# Interface Changes in a Minibinder Against Plant VPS35

The target is vacuolar protein sorting-associated protein 35 (VPS35) from Mesangiospermae, possibly a single domain of it.

Target sequence: MNVFGVENRDTLTHKATGYSAKLLKKPDQCRAVYACSHLFWVDEQDGTKDGERVLLCLKRALRIANAAQQMANATRGSSGPVILFIEILNKYIYFFEKGNPQITSSVLQGLIELIKTEMQSDSTSDPSADAFLASTLRYIQFQKQKGGVMGEKYEPIKV

Starting binder sequence: MKLSEEELERLAKRVVKGFLDDMRMVKRIVEPSGNYKISKEVVKYYLKALEYALKIIIKIFRD

The predicted pose of the binder on its target:
Amino acid sequence: MNVFGVENRDTLTHKATGYSAKLLKKPDQCRAVYACSHLFWVDEQDGTKDGERVLLCLKRALRIANAAQQMANATRGSSGPVILFIEILNKYIYFFEKGNPQITSSVLQGLIELIKTEMQSDSTSDPSADAFLASTLRYIQFQKQKGGVMGEKYEPIKV
Amino acid sequence: MKLSEEELERLAKRVVKGFLDDMRMVKRIVEPSGNYKISKEVVKYYLKALEYALKIIIKIFRD
Repeated sequence: MNVFGVENRDTLTHKATGYSAKLLKKPDQCRAVYACSHLFWVDEQDGTKDGERVLLCLKRALRIANAAQQMANATRGSSGPVILFIEILNKYIYFFEKGNPQITSSVLQGLIELIKTEMQSDSTSDPSADAFLASTLRYIQFQKQKGGVMGEKYEPIKV
Repeated sequence: MKLSEEELERLAKRVVKGFLDDMRMVKRIVEPSGNYKISKEVVKYYLKALEYALKIIIKIFRD
């Protein structure tokens, strides 16, 4: 099955984005897009591992999450769906650990800093997002303390 | 872009396997907090994301 030839991957990316955009709500669009990243990385011996398309999907999901947040910021008293950013951060972490070369420790650090900024600027607290972020940062710190190959991957990341 | 029913099924199973592997990792990240509400909420959002992805995959490869 050669569904992942170069021309097919471009078609897949375009169609996945298009069908996701037909969903009514921004959070649904975001979730559909980041979930489609798994089309491009099959963690099996003969599976496709397209790190660039994975990152493309996740970056598109971030743009949708940012648009949702900006719409909420423009609406007085509205809380944005900031938890979407932490959902995406955990997808980045998954592929980082799977060895996607496009997702470096520097990329993770940048996303962590973006999320902290977004949560500071949100006037309405979201305890679920706070807890999810805290759990994610503790996991990273635990991996660094544990050491080994994975601890060394996380060592440059300041949490 | 069209796949046979069997090819589509194999692709969907591989995508589900990768997604569930990620979900298990995320559960291990959140469960030590002891916050069962966040664990349930995260699982709900991830399952919804998988549902959308599967519907999109079917649409792409049956058109």

Every structure and every outcome described here was computed by prediction at the binding interface; none was measured.

## The helix 1 midpoint and the far end of helix 2

The first variant combined three changes to the starting binder, the first baseline: D21→Y in helix 1, V42→F in helix 2 and D63→T in the C-terminal loop. Against the target, this form was predicted to perform worse than the baseline. D21 had packed on the target's Y94, hydrogen-bonded to it and formed a salt bridge with the target's K98, although it also sat near the like-charged D43. Y21 kept only the packing on Y94. F42 still packed on the target's F132 and added E87, while T63 lost the hydrogen bond D63 had made to the target's Y19. Losing the negative charge opposite K98 is a plausible cause, but the three changes were not separated. The baseline was unchanged.

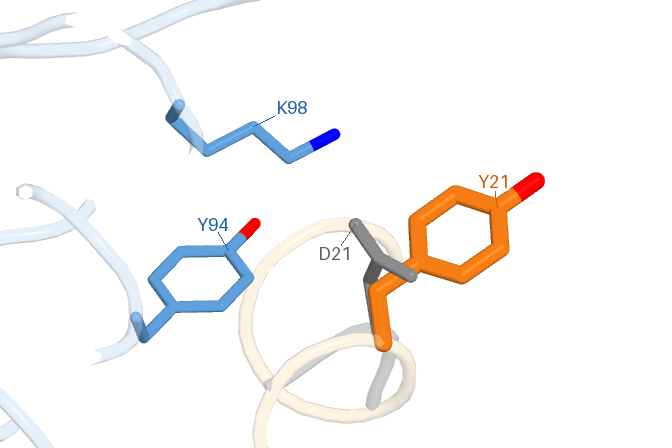
Close-up of D21→Y with the target's Y94 and K98; the old side chain is gray, the new one orange and the target's residues blue. Throughout, dashed lines are the polar contacts of just the one model drawn; the discussion ignores those that don't recur across predictions.

The next variant carried one change, I56→L, near the end of helix 2. Per the run, it appeared to compromise predicted binding. I56 had packed on the target's A16, Y19, S20 and C36; L56 kept only Y19. The two side chains are equally oily and equal in size but branch differently, so shape probably mattered more than greasiness here. I56 stayed in the baseline.

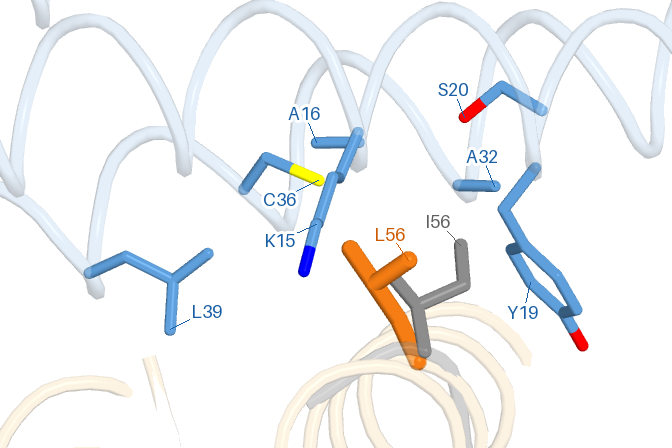
Close-up of I56→L with the target's K15, A16, Y19, S20, A32, C36 and L39.

## The start of helix 1

E7→D shortened an acidic side chain near the start of helix 1. Once it was introduced, the binder became a tighter binder by prediction. E7 had packed on the target's M1, whereas D7 packed on V3. Nearby, the binder's R10 gained the target's F4, and L11 gained V3 and L12, while L3 lost V3 and V15 lost H38. The charge was the same, so the shorter reach may have let this end settle differently, but such mixed shifts do not fully explain the gain. D7 was carried forward into the new baseline.

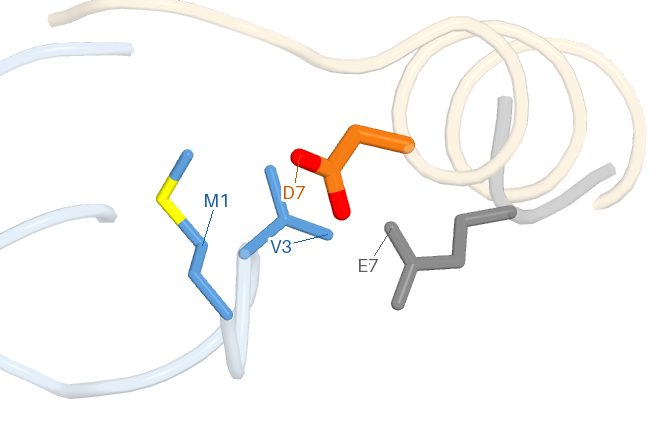
Close-up of E7→D with the target's M1 and V3.

Three tyrosines were then placed together: D7→Y in helix 1, with A53→Y and K59→Y in helix 2. With these engineered in, the target was predicted to find the binder a looser partner. Y7 only grazed V3, and the binder's M1 lost its packing on the target's N8, T11 and L12. Y53 reached well beyond the A35 contact of A53, adding C36, H38 and L39 and a hydrogen bond to the backbone of L39. Y59 kept Y19 and added K15. The extra contacts did not rescue the variant; one possible reason is that a bulky ring crowds a site that had held a small alanine. The baseline kept D7, A53 and K59.

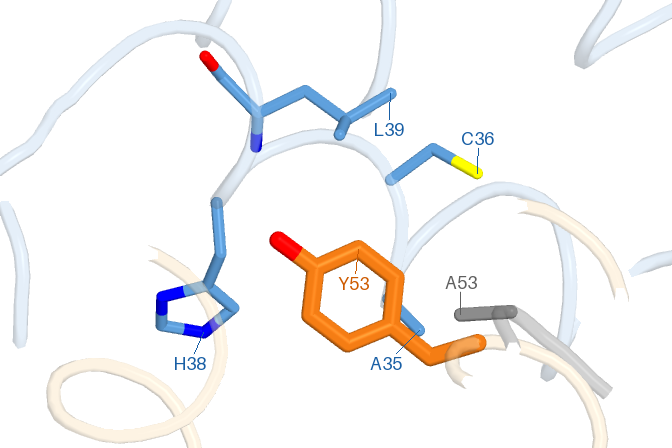
Close-up of A53→Y with the target's A35, C36, H38 and L39.

## The helix 1 face and the turn between helices

The following variant changed D22→S and P32→F in helix 1 and I38→L at the start of helix 2. In simulations of the complex, it was predicted to bind more favorably than the baseline. D22 had packed on the target's H38, K91 and Y94 and formed a salt bridge with K91; S22 kept Y94 and made a hydrogen bond to K91 instead. P32 had no steady contact, but F32 packed on the target's F142. L38 held the same neighbors as I38: S128, A131 and F132. The binder's S33 also gained a hydrogen bond to the target's S135. The added aromatic contact may have helped, but no single change can be credited. All three joined D7 in the new baseline.

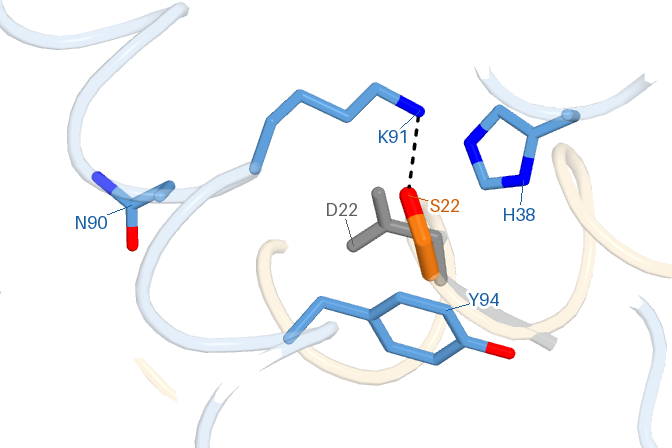
Close-up of D22→S with the target's H38, N90, K91 and Y94.

R10→L replaced a charged side chain with an oily one in the first part of helix 1. Against the target, this form was predicted to perform on a par with the baseline. Both R10 and L10 packed on the target's F4, a contact that does not need a charge, which may be why the swap was tolerated. Small losses appeared nearby, at the binder's R14 and K17. R10 was retained.

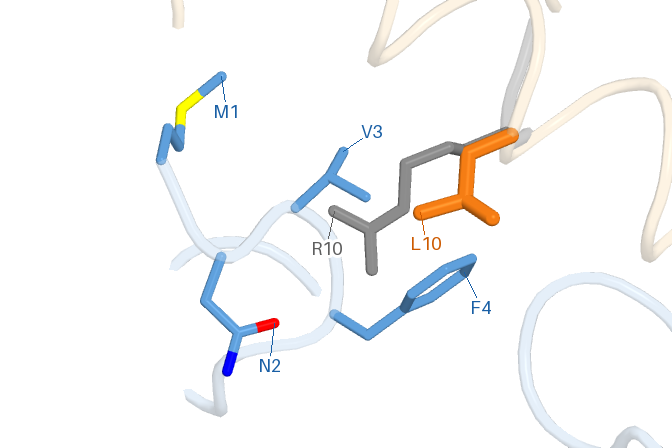
Close-up of R10→L with the target's M1, N2, V3 and F4.

R10→V was next combined with L38→Y and I56→V. Per the run, the trio appeared to compromise predicted binding. V10 still packed on F4, and V56 held the same target neighbors as I56. Y38 kept S128 and A131 but traded F132 for P127. Elsewhere, the binder's S33 lost its hydrogen bond to S135, and Y45 lost its packing on E87. The lost oily contact with F132 is the clearest candidate, though the changes were not tested apart. The baseline stood.

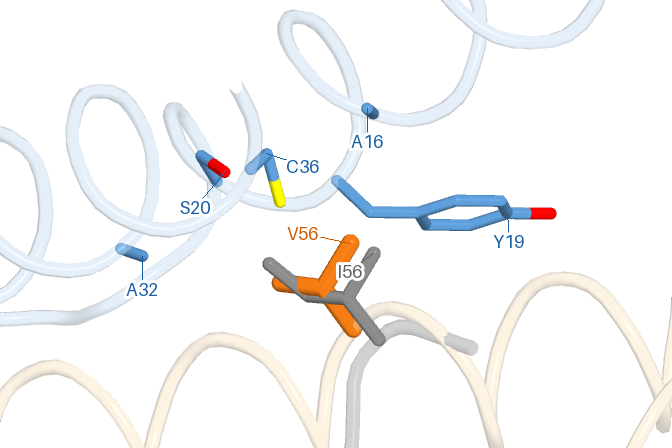
Close-up of I56→V with the target's A16, Y19, S20, A32 and C36.

F32→H tested the end of helix 1 alone. Once it was introduced, the binder became neither a tighter nor a weaker binder by prediction. F32 had packed on the target's F142, and H32 made no steady contact with the target. That contact therefore seems to add little in this context. F32 remained in the baseline.

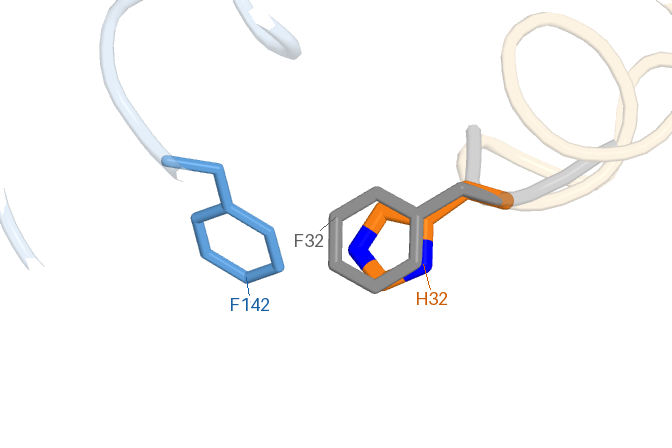
Close-up of F32→H with the target's F142.

## R14 and Y45

R14→K exchanged one positive side chain for another in helix 1. With it engineered in, the target was predicted to find the binder an unchanged partner. R14 had packed on the target's F4, L39 and V42, and its side chain hydrogen-bonded to the backbone of L39. K14 kept V42, lost the others and formed a salt bridge with the target's E44. One polar interaction probably compensated for the other. R14 was kept.

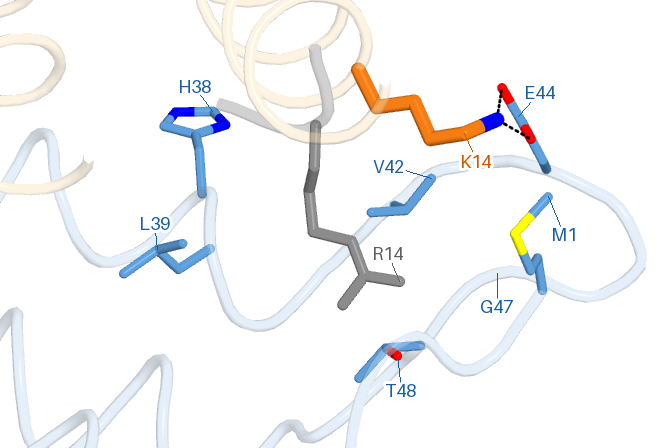
Close-up of R14→K with the target's M1, H38, L39, V42, E44, G47 and T48.

Y45→I removed an aromatic ring from the middle of helix 2. In simulations of the complex, the variant was predicted to bind as favorably as the baseline. Y45 had packed on the target's R31, I83 and E87; I45 lost only I83. The smaller oily side chain apparently filled enough of the same space. Y45 stayed.

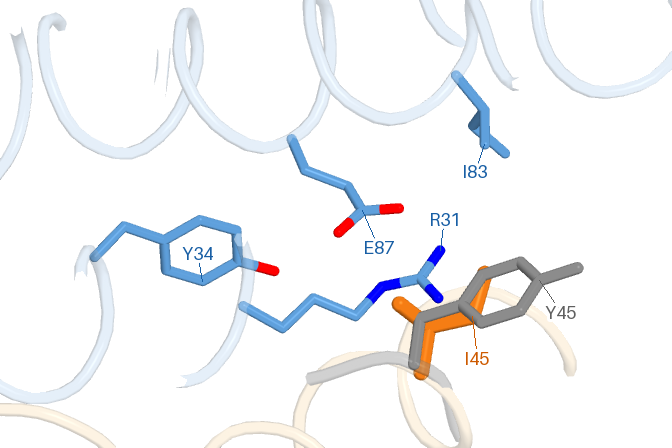
Close-up of Y45→I with the target's R31, Y34, I83 and E87.

## Polar and oily positions along both helices

D21→P in helix 1 was combined with A49→V and I56→E in helix 2. Against the target, this form was predicted to perform far worse than the baseline. P21 lost the salt bridge to K98 and the hydrogen bond to Y94, which it merely brushed. V49 kept the target's R31 and Y34. E56 gave up A16, Y19, S20 and C36 and packed only on L23. Putting a charge where an oily side chain had packed is a likely contributor, but it cannot be separated from the loss at position 21. The baseline did not change.

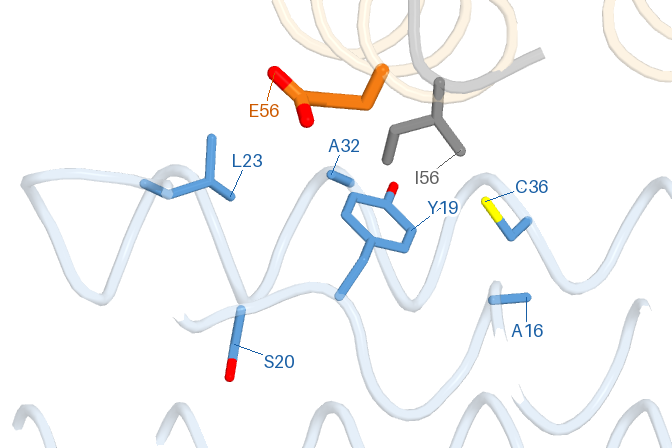
Close-up of I56→E with the target's A16, Y19, S20, L23, A32 and C36.

F32→Y, L38→M and Y52→V came next, the last of these in the second half of helix 2. Per the run, the combination appeared to compromise predicted binding severely. Y32 still packed on F142. M38 kept S128 and F132 but exchanged A131 for I83. Y52 had packed on the target's L23, D28 and A32 and hydrogen-bonded to D28; V52 kept L23 and A32 but lost D28 entirely. Valine cannot replace that side-chain hydrogen bond, a plausible but unisolated reason. The baseline was unaltered.

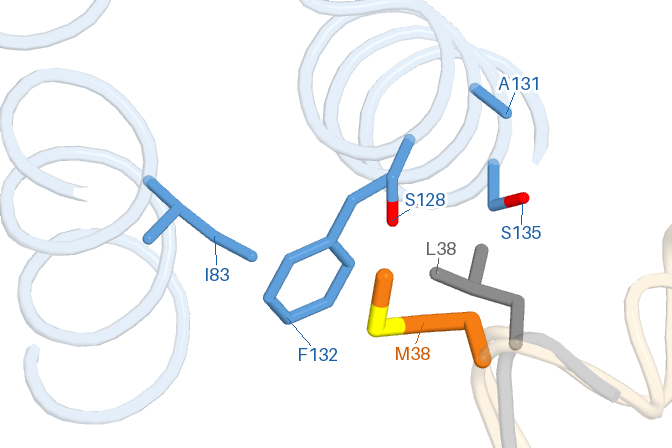
Close-up of L38→M with the target's I83, S128, A131, F132 and S135.

R14→F put an uncharged ring at the helix 1 position. Once it was introduced, the binder was predicted to become neither tighter nor weaker. F14 kept the target's F4 and V42 but lost L39, including the hydrogen bond to its backbone. The binder's M25 also lost E97 and Y139. Oily packing seems able to stand in for arginine's polar contact. R14 was retained.

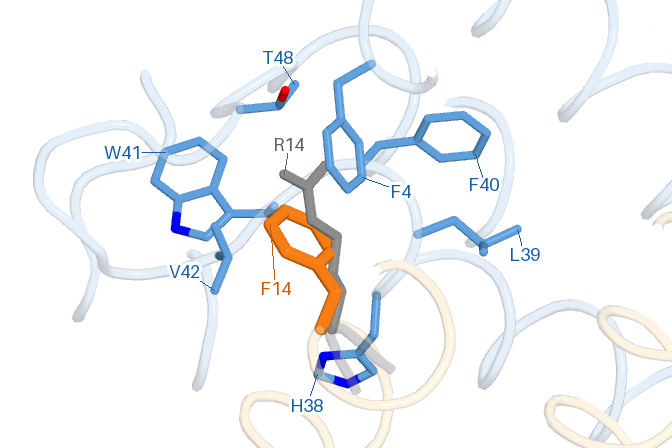
Close-up of R14→F with the target's F4, H38, L39, F40, W41, V42 and T48.

K17→V in helix 1 was joined by Y52→T and I56→E in helix 2. With these engineered in, the target was predicted to find the binder a looser partner. K17 had packed on the target's V42 and E44 and formed a salt bridge with E44; V17 had no steady contact. T52 kept only A32, losing L23 and both interactions with D28. E56 held Y19 and S20 and gained L23, but lost A16 and C36. Lost polar pairing is a reasonable explanation, with the shares of each change unknown. The baseline held.

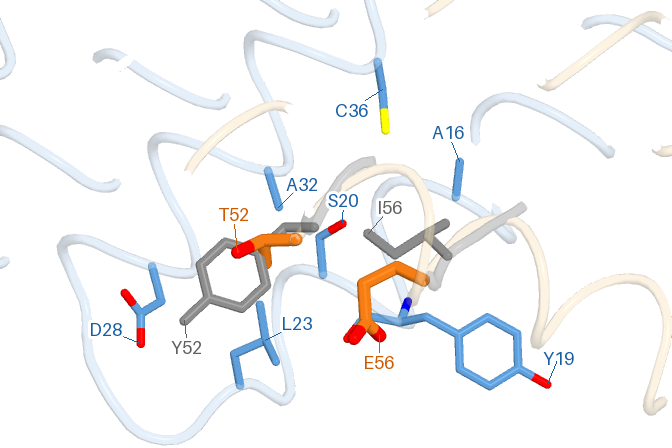
Close-up of I56→E and Y52→T with the target's A16, Y19, S20, L23, D28, A32 and C36.

R14→A was grouped with A49→S and I57→M. In simulations of the complex, the variant was predicted to bind as favorably as the baseline. A14 kept only V42. S49 still packed on R31 and Y34, and its side chain added a hydrogen bond to the backbone of R31. M57 packed on L39, as I57 had. The modest size of S49 probably suited the space that A49 had occupied. None of the changes was adopted.

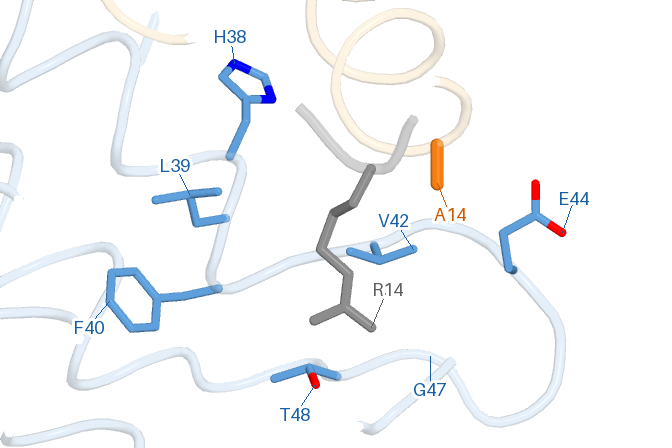
Close-up of R14→A with the target's H38, L39, F40, V42, E44, G47 and T48.

## V42, the helix ends and M25

V42→G stripped a side chain from helix 2. Against the target, this form was predicted to perform far worse than the baseline. V42 had packed on the target's F132, and G42 had no steady contact. The binder's D7, R10 and L11 also lost contacts at the distant start of helix 1. Because this change stood alone, the drop belongs to it, and the missing oily side chain opposite F132 is the likely reason. V42 stayed.

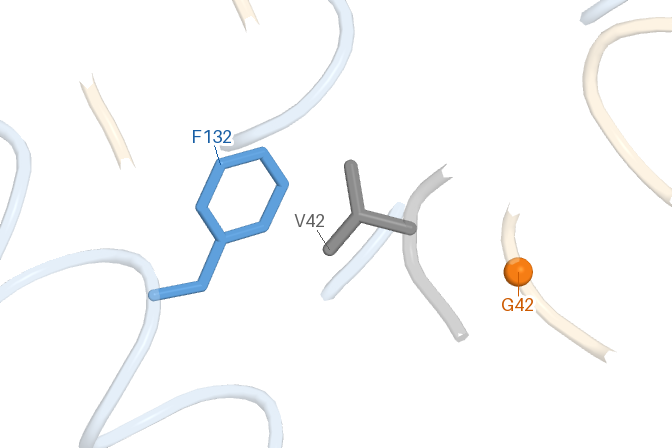
Close-up of V42→G with the target's F132.

M1→L in the N-terminal loop was combined with K17→L and I56→L. Per the run, the set appeared to compromise predicted binding. L1 packed on N8, T11 and L12 just as M1 had. L17 lost V42 and E44, including the salt bridge, while L56 kept A16 and Y19 but lost S20 and C36. I56→L alone had already been predicted to be worse in the starting binder, so it may have contributed again. The baseline was kept.

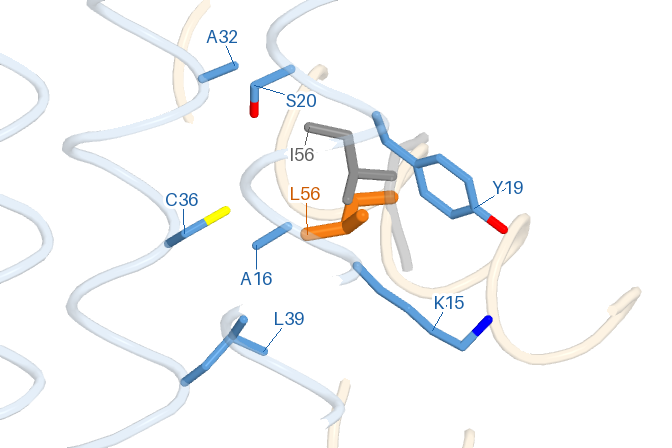
Close-up of I56→L with the target's K15, A16, Y19, S20, A32, C36 and L39.

R14→K returned alongside A49→L and I56→V. Once they were introduced, the binder became a far weaker binder by prediction. K14 packed only on V42, this time without the salt bridge to E44. L49 kept R31 and Y34 and added A35, while V56 lost S20. R14→K alone had been neutral, so the drop probably came from the other changes or the combination; crowding by the larger L49 is one possibility. The baseline stood.

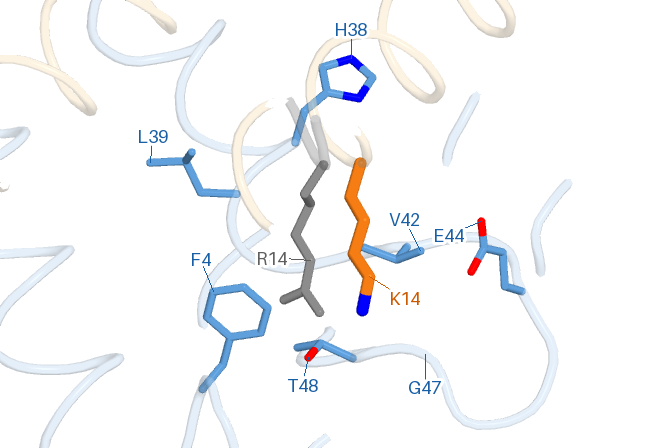
Close-up of R14→K with the target's F4, H38, L39, V42, E44, G47 and T48.

M25→H changed an oily side chain in helix 1 to a polar ring. With it engineered in, the target was predicted to find the binder an unchanged partner. M25 had packed on the target's Y94, E97 and Y139. H25 kept Y139 and made hydrogen bonds to E97 and Y139. Those polar interactions may have offset the lost packing. M25 was retained.

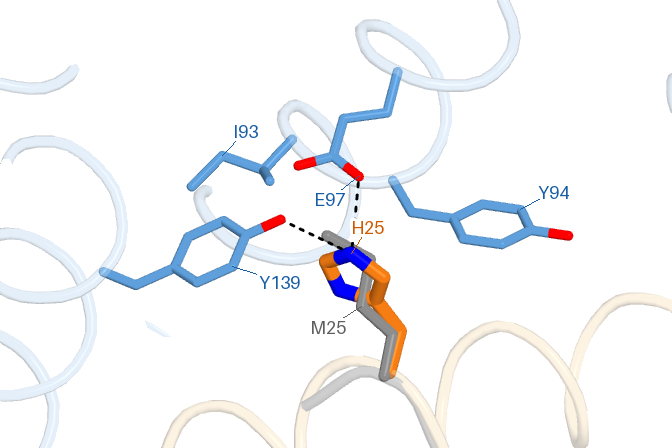
Close-up of M25→H with the target's I93, Y94, E97 and Y139.

## The resulting interface

The best design overall was the baseline carrying E7→D, D22→S, P32→F and I38→L. It was predicted to be far better than the starting binder, with a confidently modeled interface.

Final binder sequence: MKLSEEDLERLAKRVVKGFLDSMRMVKRIVEFSGNYKLSKEVVKYYLKALEYALKIIIKIFRD

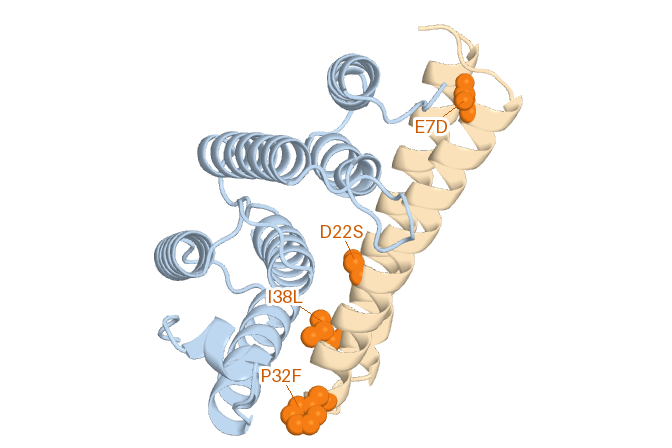
The whole final complex, with the target pale blue, the binder pale orange and the side chains that differ from the start shown as orange spheres.

## What this target wants from a binder

The predictions favor an oily core on helix 2. The clearest evidence is at position 42, where valine faces the target's F132 and glycine alone was far worse; phenylalanine appeared only in a losing combination. Position 56 favors isoleucine against A16, Y19, S20 and C36. Leucine alone was worse there, while valine and glutamate each failed only in company. At position 38, leucine and isoleucine both fit near F132; tyrosine and methionine came only in losing sets.

Polar partners matter around that core, with less certainty. The predictions favor keeping D21 near K98 and Y94, K17 near E44, and Y52 near D28, since every variant that lost these pairings did worse, but always alongside other changes. Small side chains look safest at positions 49 and 53. Serine was tolerated at 49, whereas valine or leucine there, and tyrosine at 53, appeared only in losing combinations.

At position 7, aspartate was favored over glutamate. Other sites were forgiving: R14 accepted lysine or phenylalanine, and leucine at 10, isoleucine at 45, histidine at 25 and histidine at 32 each left the prediction about level. The things to avoid are an empty space opposite F132, a reshaped or charged side chain at 56, and the assumption that more contacts mean a better binder: the tyrosine at 53 gained several in a variant that was still predicted to be worse.